# Tuning a nanobody against ZapA

The target is the bacterial cell division protein ZapA: MAQVDITIHGRRYGISCQDGQEQRVSDLSRYVDERLHDIASAGAAASESHLLVLTTLMLADEIFDLRADLDNLGGQVRNDESAREEEALIIEAIDTLAGRIDTIAKRIQNL

The starting binder is a 113-residue nanobody: QVQLQESGGGLVQPGGSLRLSCAASGTNFRYRAMGWYRQAPGKERELVASIVGSLITKYAESVEGRFTISRDNVKNTLYLQMNSLKPEDTAMYYCRDISSDSWGQGTQVTVSS

Computed backbone of the complex, before any changes:
């Protein structure tokens, strides 16, 4: 078990995670904090707890959009060999999207 | 670099309506925090409305219920629908990409009898 200190909206949190996940937790925290900062700067939150709720909803909305995009890519799966080729394309698309998300997260942190 | 261009301003009578548009160039529009600000002569620039993604909106108290902010992520365009316009709404209106702190050049709205 590992411990990671993260900062969200200027507050520190100790997070327990699986060994080897420390950098992942740090990367996720910076991604969240960037979106939280955007919402705070837009003036949309009345309190810190309200700000966290709004940030959570924004992240969930992004997940729904990504799920919809994946469903469109995979919605033509057929039986037999054609279905296996399409399944391979779906797997490749998932890997590509995961890579794009990781690249975006890294760019946010490098600023 | 985000570039922003406003349009849709003009002269309108009290009680009238206008729709402002802000065309955004550049990338990654869909999830950005965007806003409309206004500045009347001799006054400070103030937030009129903001939107983060497609879900989270904030309005100035003076315009709530009369103005609606929205975005079209296909056209990369931010909108402000202004209804029931009043003389005190007269100002230069600016589009802002809040995430990047980029501003448009503004479009004039004048409400006069």
């Amino acid at each position: 078990m590992a411990q990671v200190d993260i900062t969200i909206h200027g507050r520190r949190y100790g997070i327990s995670c699986q060994d080897g996940q420390e950098q992942r937790v740090s990367d996720l925290s910076r991604y969240v904090d960037e979106r939280l900062h955007d919402i705070a700067s837009a003036g949309a939150a009345a309190s810190e707890s309200h700000l966290l709720v709004l940030t959570t909803l924004m992240l969930a909305d992004e997940i729904f959009d990504l799920r919809a995009d994946l469903d469109n890519l995979g919605g033509q799966v057929r039986n037999d060999e054609s279905a296996r080729e399409e399944e391979a394309l779906i797997i490749e698309a998932i890997d590509t999207l995961a890579g794009r998300i990781d690249t975006i997260a890294k760019r946010i942190q490098n600023l | 670099q985000v570039q922003l261009q406003e349009s849709g301003g003009g002269l309108v009578q009290p009680g009238g309506s206008l729709r402002l548009s802000c065309a955004a160039s550049g990338t990654n529009f869909r999830y950005r925090a965007m806003g409309w600000y206004r500045q009347a002569p001799g006054k400070e620039r103030e937030l009129v409305a903001s939107i983060v993604g497609s879900l989270i909106t904030k309005y100035a108290e003076s315009v709530e219920g009369r103005f609606t902010i929205s975005r079209d992520n296909v056209k990369n365009t931010l909108y402000l629908q202004m209804n029931s316009l009043k003389p005190e709404d007269t100002a230069m209106y600016y589009c802002r990409d809040i995430s990047s702190d980029s501003w448009g050049q503004g479009t004039q709205v004048t409400v006069s009898s």

The site is mostly helical. It combines ZapA's nonpolar Ile39, Ala42, Leu54, Leu57 and Met58 with its acidic Asp38, Asp61, Glu62 and Asp65. All three nanobody CDR loops touch it, and residues are numbered sequentially along each chain, not by an antibody scheme.

Every structure and outcome here comes from computation, not experiment. Each step mutates the parent, the best design so far, and is compared with it.

## Step 1: V52Y

V52Y gives a large predicted loss. In the parent, CDR2's Val52 rests against ZapA's Ile39 and Met58. With tyrosine the complex cannot be modelled reliably, perhaps because the ring crowds this spot.

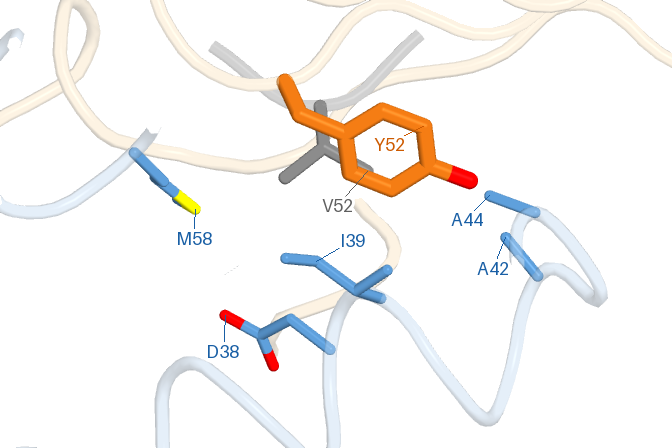
V52Y near ZapA's Ile39 and Met58, with the old side chain gray, the new one orange and target residues blue. Each close-up shows one of several predicted models, with close polar atoms joined by dashes; the discussion ignores those that don't recur across predictions.

## Step 2: Y31W/S50N/L55W

Y31W/S50N/L55W is expected to enhance affinity and becomes the parent. In CDR2, Leu55 only leaned on ZapA's Asp61, whereas Trp55 hydrogen-bonds to it and covers the target's Leu54 and Leu57. Asn50 preserves serine's hydrogen bond to the target's Ala42 backbone. CDR1's Trp31 still touches ZapA's Glu62 but loses tyrosine's bond to Asp65. Trp55 plausibly drives the gain, though it is not tested alone.

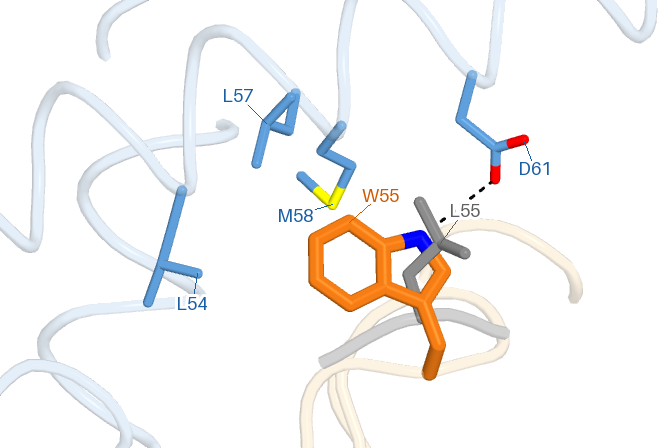
L55W beside ZapA's Leu54, Leu57 and Asp61.

## Step 3: N50T/G53M/I56H

By the model, N50T/G53M/I56H is far less likely to bind. It changes the binder's link to ZapA's Ala42, enlarges a glycine that grazed Met58, and puts polar histidine where isoleucine met Ile39 and Met58. No dependable structure emerges to single out a cause.

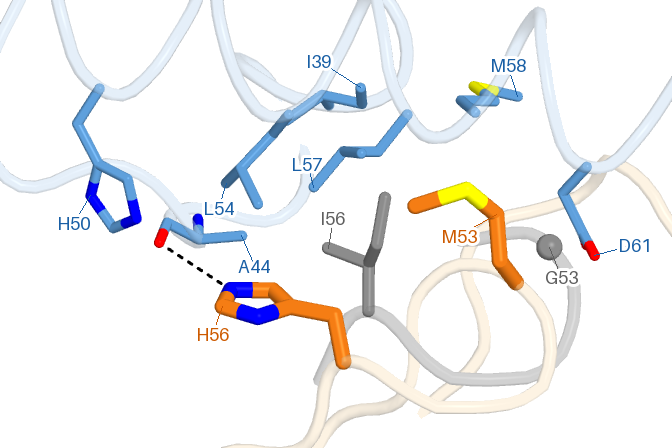
I56H and G53M near ZapA's Ile39, Met58 and Asp61.

## Step 4: W31Y/V52I/S99D

W31Y/V52I/S99D is predicted to destabilize the complex severely, leaving its arrangement uncertain. CDR3's Ser99 hydrogen-bonded to ZapA's Asp38, which an aspartate might repel. Ile52 also adds bulk where valine sat against the target's Asp38, Ile39 and Met58, while Tyr31 restores the original ring near Glu62.

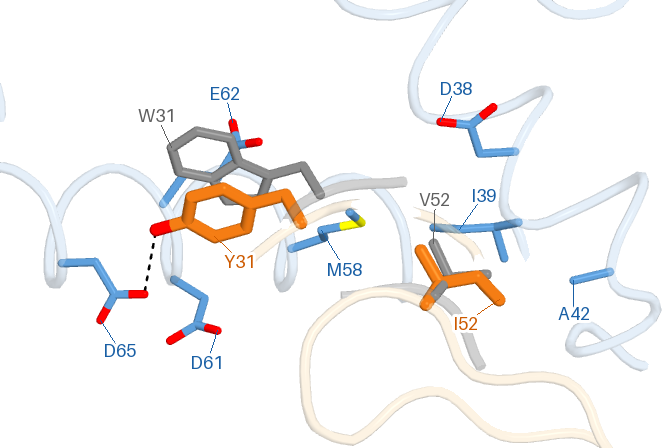
V52I and W31Y near ZapA's Ile39, Met58 and Glu62.

## Step 5: A33V/N50I/S99L

A33V/N50I/S99L is expected to hurt greatly, and the model finds no convincing placement. Isoleucine and leucine side chains cannot make the parent's hydrogen bonds to ZapA's Ala42 and Asp38, and CDR1's Val33 may crowd that same aspartate. These effects cannot be separated.

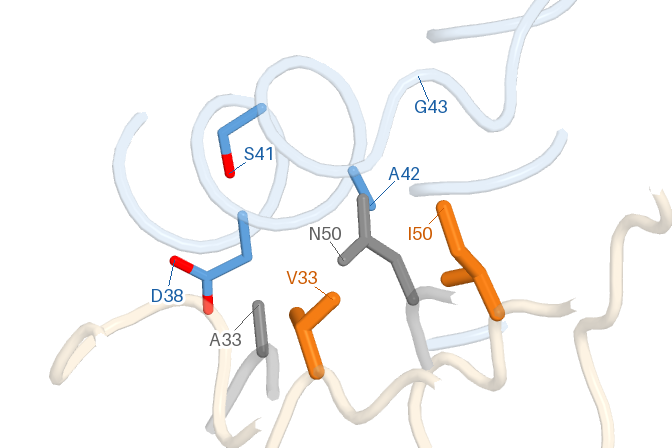
N50I and A33V near ZapA's Asp38 and Ala42.

## Step 6: V52I/I56V/I98N

A large predicted loss follows V52I/I56V/I98N. The first two mutations shift bulk between side chains facing ZapA's Ile39 and Met58, and the third makes CDR3's contact with the target's Ser41 and Ala42 polar. The structure is too uncertain to show which matters.

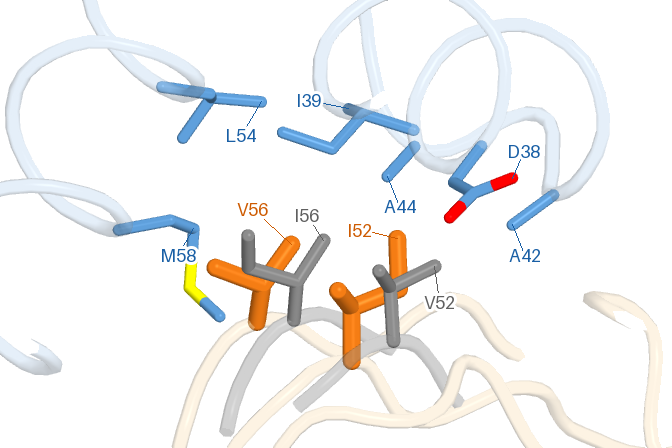
V52I and I56V around ZapA's Ile39 and Met58.

## Step 7: R32P/G53Y/S54K

R32P/G53Y/S54K is predicted to stabilize the complex and is carried forward. The old CDR2 glycine and serine hardly reached ZapA. Tyr53 now lies across the target's Met58, Asp61 and Glu62, hydrogen-bonding to Asp61 and the Glu62 backbone. Lys54 forms salt bridges with Asp61 and Asp65, while position 32 has no lasting contact before or after.

The new contacts apparently outweigh those lost: the binder's Arg30, Trp31 and Val52 pull back from ZapA's Asp69, Glu62 and Met58, respectively.

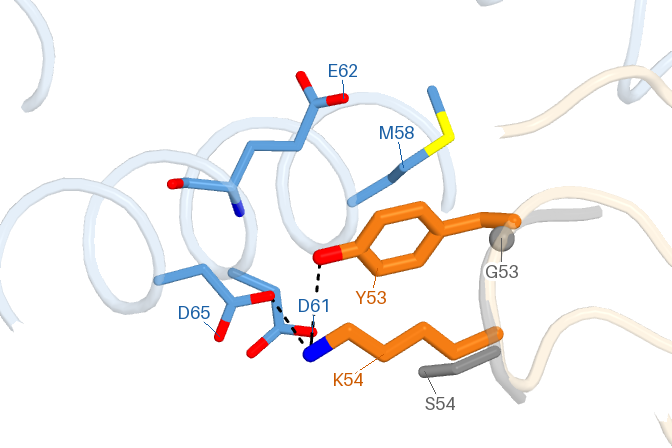
G53Y and S54K beside ZapA's Met58, Asp61, Glu62 and Asp65.

## Step 8: V52P/I98T/S99W

V52P/I98T/S99W is expected to reduce affinity sharply. Pro52 adds ZapA's Ala42 to valine's contacts, Thr98 only brushes Ser41 as isoleucine did, and Trp99 reaches Glu34. However, the binder's Tyr53 and Trp55 each lose a hydrogen bond, and its Ile56 leaves the target's Met58. The new contacts seem to come at the expense of CDR2's fit.

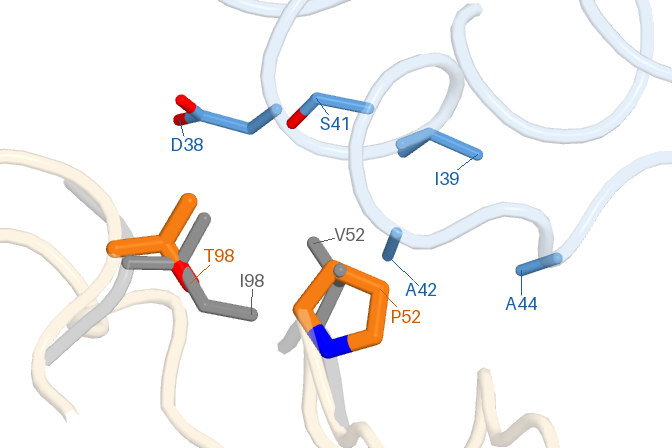
V52P and I98T near ZapA's Ile39, Ser41 and Ala42, with the old binder laid onto the new pose.

## Step 9: S99A

S99A leaves predicted affinity about the same, so the parent stays. Ser99 only skims ZapA's Asp38 in this parent, and alanine loses that touch while the binder's Ile98 settles against the target's Ala42. The hydroxyl appears dispensable here.

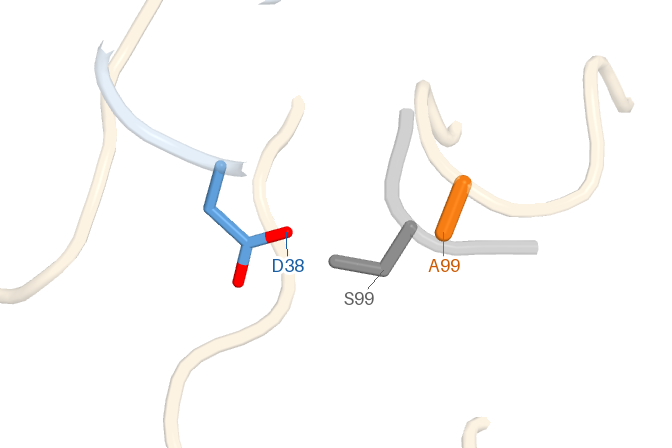
S99A near ZapA's Asp38.

## Step 10: W31Y

W31Y is expected neither to help nor to hurt, and is not kept. Trp31 now has little contact with ZapA's Glu62, and tyrosine finds no steady partner, so this position probably contributes little.

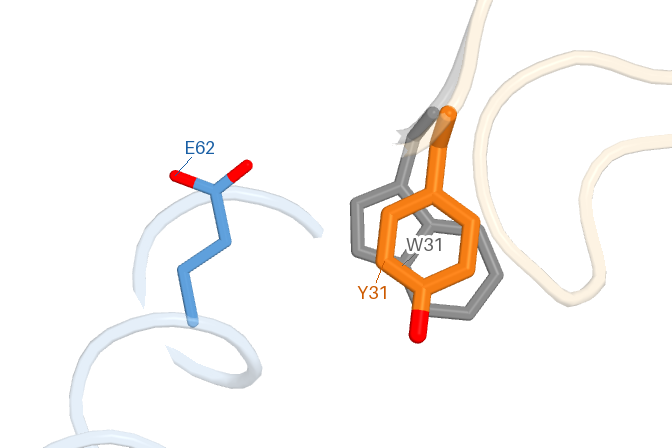
W31Y near ZapA's Glu62.

## Step 11: V52Y

On this parent, V52Y is less likely to bind, by the model. Tyrosine keeps valine's contacts with ZapA's Asp38 and Ile39, hydrogen-bonds to Asp38 and reaches Met58. Yet the binder's Ala33 and Lys58 lose the target's Asp38 and Ala44, suggesting that the ring pushes other residues away.

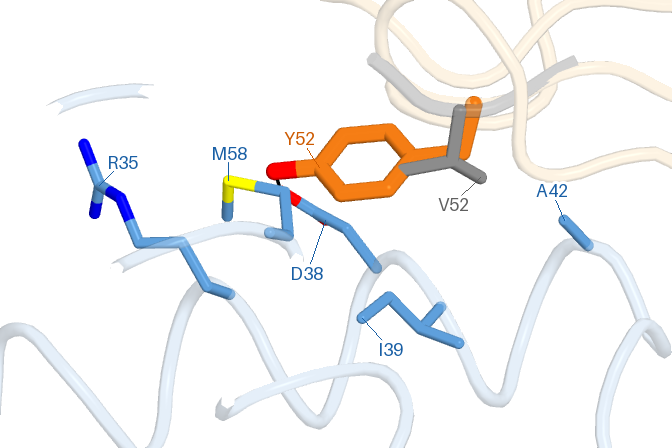
V52Y among ZapA's Asp38, Ile39 and Met58.

## Step 12: N50E/V52I/Y53F

N50E/V52I/Y53F brings a steep predicted loss, with no trustworthy structure. It puts an acid by ZapA's Ala42, adds bulk by Ile39 and removes the binder's Tyr53 hydroxyl near Asp61. Every variant containing V52I has fared badly, but always alongside other mutations.

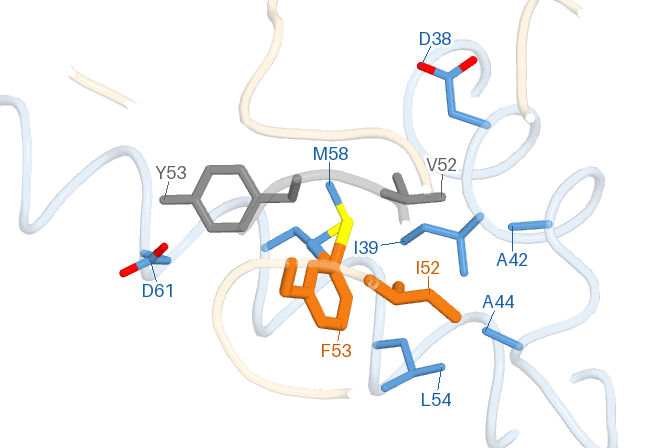
Y53F and V52I near ZapA's Ile39, Met58 and Asp61.

## Step 13: N50D

N50D alone is predicted to destabilize the complex greatly, and its placement becomes unreliable. Aspartate matches asparagine in size but is charged and normally cannot donate a side-chain hydrogen bond. The link to ZapA's Ala42 backbone may therefore need a neutral donor, as serine and asparagine both are.

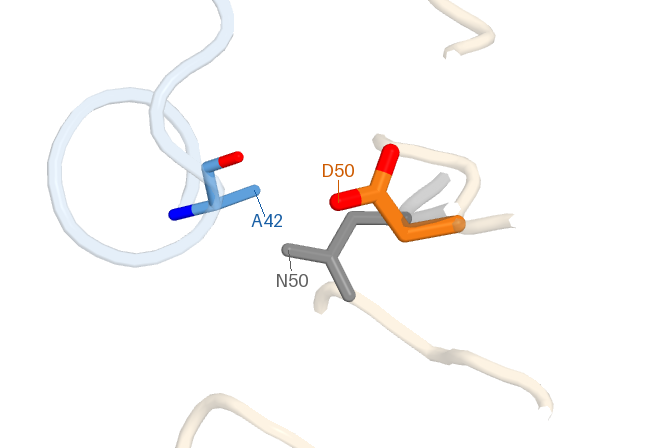
N50D beside ZapA's Ala42.

## Step 14: I56V

I56V is expected to hurt. One carbon shorter, valine still touches ZapA's Ile39 but no longer reaches Met58. The binder's Arg30 regains its salt bridge to the target's Asp69, apparently too little to make up for the lost nonpolar contact.

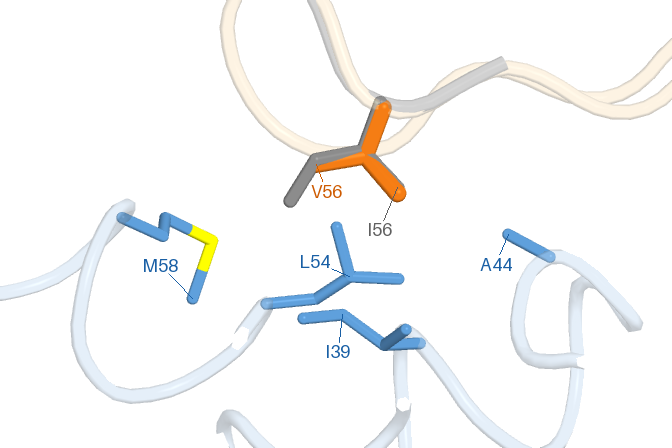
I56V near ZapA's Ile39 and Met58.

## Step 15: Y53L

Y53L is expected to reduce affinity greatly. Leucine retains only the contact with ZapA's Met58, giving up Asp61, Glu62 and both hydrogen bonds. The binder's Lys54 also loses both salt bridges, despite added packing by its Val52 and Ile98. The ring may help hold CDR2 against the acidic patch.

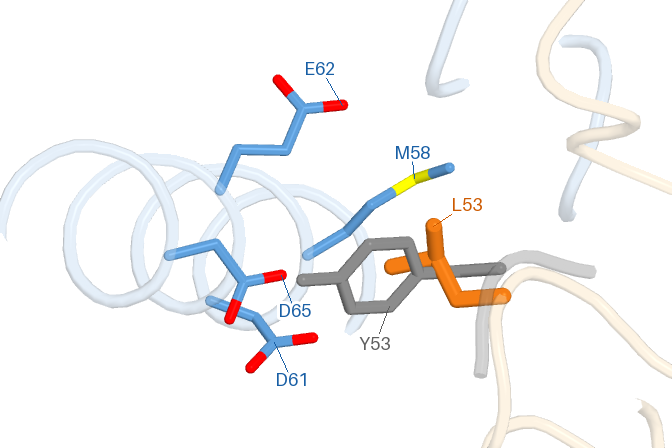
Y53L near ZapA's Met58, Asp61, Glu62 and Asp65.

## Step 16: Y53W

Y53W gives a predicted gain and is kept. Tryptophan covers ZapA's Met58, Asp61 and Glu62 and still hydrogen-bonds to Asp61, though not to the Glu62 backbone. The binder's Lys54 loses its bridge to Asp61, and its Trp55 leaves Met58. The broader ring may fit better, but the contacts alone do not explain the gain.

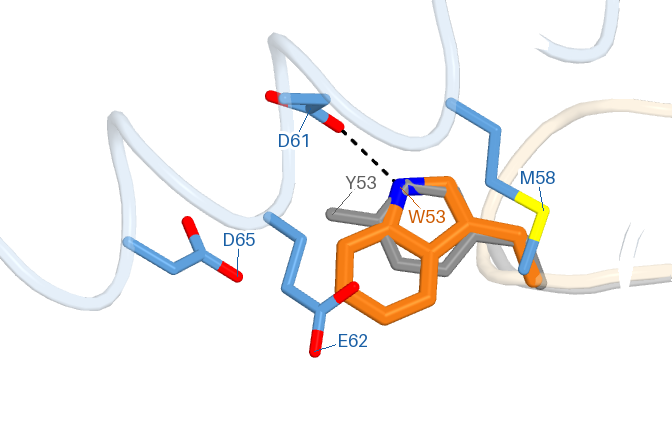
Y53W against ZapA's Met58, Asp61 and Glu62.

## The final design

The best design carries Y31W/R32P/S50N/G53W/S54K/L55W. It has a confidently modelled interface and is far more likely to bind than the start, by the model.

Its sequence is: QVQLQESGGGLVQPGGSLRLSCAASGTNFRWPAMGWYRQAPGKERELVANIVWKWITKYAESVEGRFTISRDNVKNTLYLQMNSLKPEDTAMYYCRDISSDSWGQGTQVTVSS

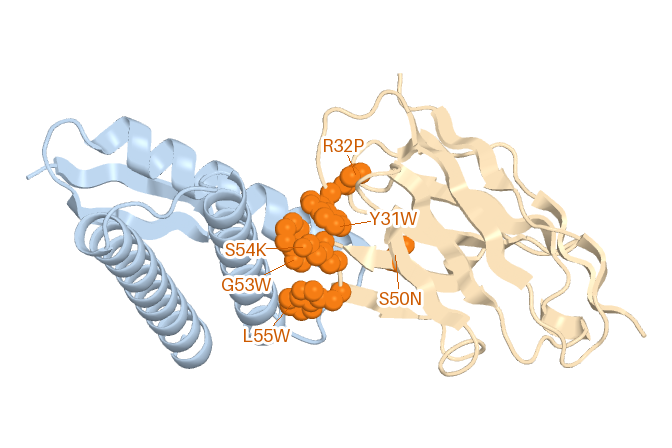
The final complex, with ZapA pale blue, the nanobody pale orange and side chains that differ from the start as orange spheres.

## What ZapA wants from a binder

The predictions favor an interface carried by CDR2. Position 53 does best with an aromatic ring that spans ZapA's Met58, Asp61 and Glu62 and hydrogen-bonds to Asp61. Beside it, Lys54 pairs with the target's Asp65, and Trp55 covers Leu57 while also bonding to Asp61, although neither is tested alone.

Around ZapA's Ile39, the model prefers closely fitted nonpolar side chains: compact valine at binder position 52, and isoleucine at 56 to reach Met58. Position 50 suits a small, neutral hydrogen-bond donor for the target's Ala42 backbone. Positions 31 and 99 tolerate tyrosine and alanine, respectively.

The predictions argue against aspartate at 50, a bulky ring at 52, leucine at 53 and a shorter side chain at 56, as well as any new contact that displaces the existing ones.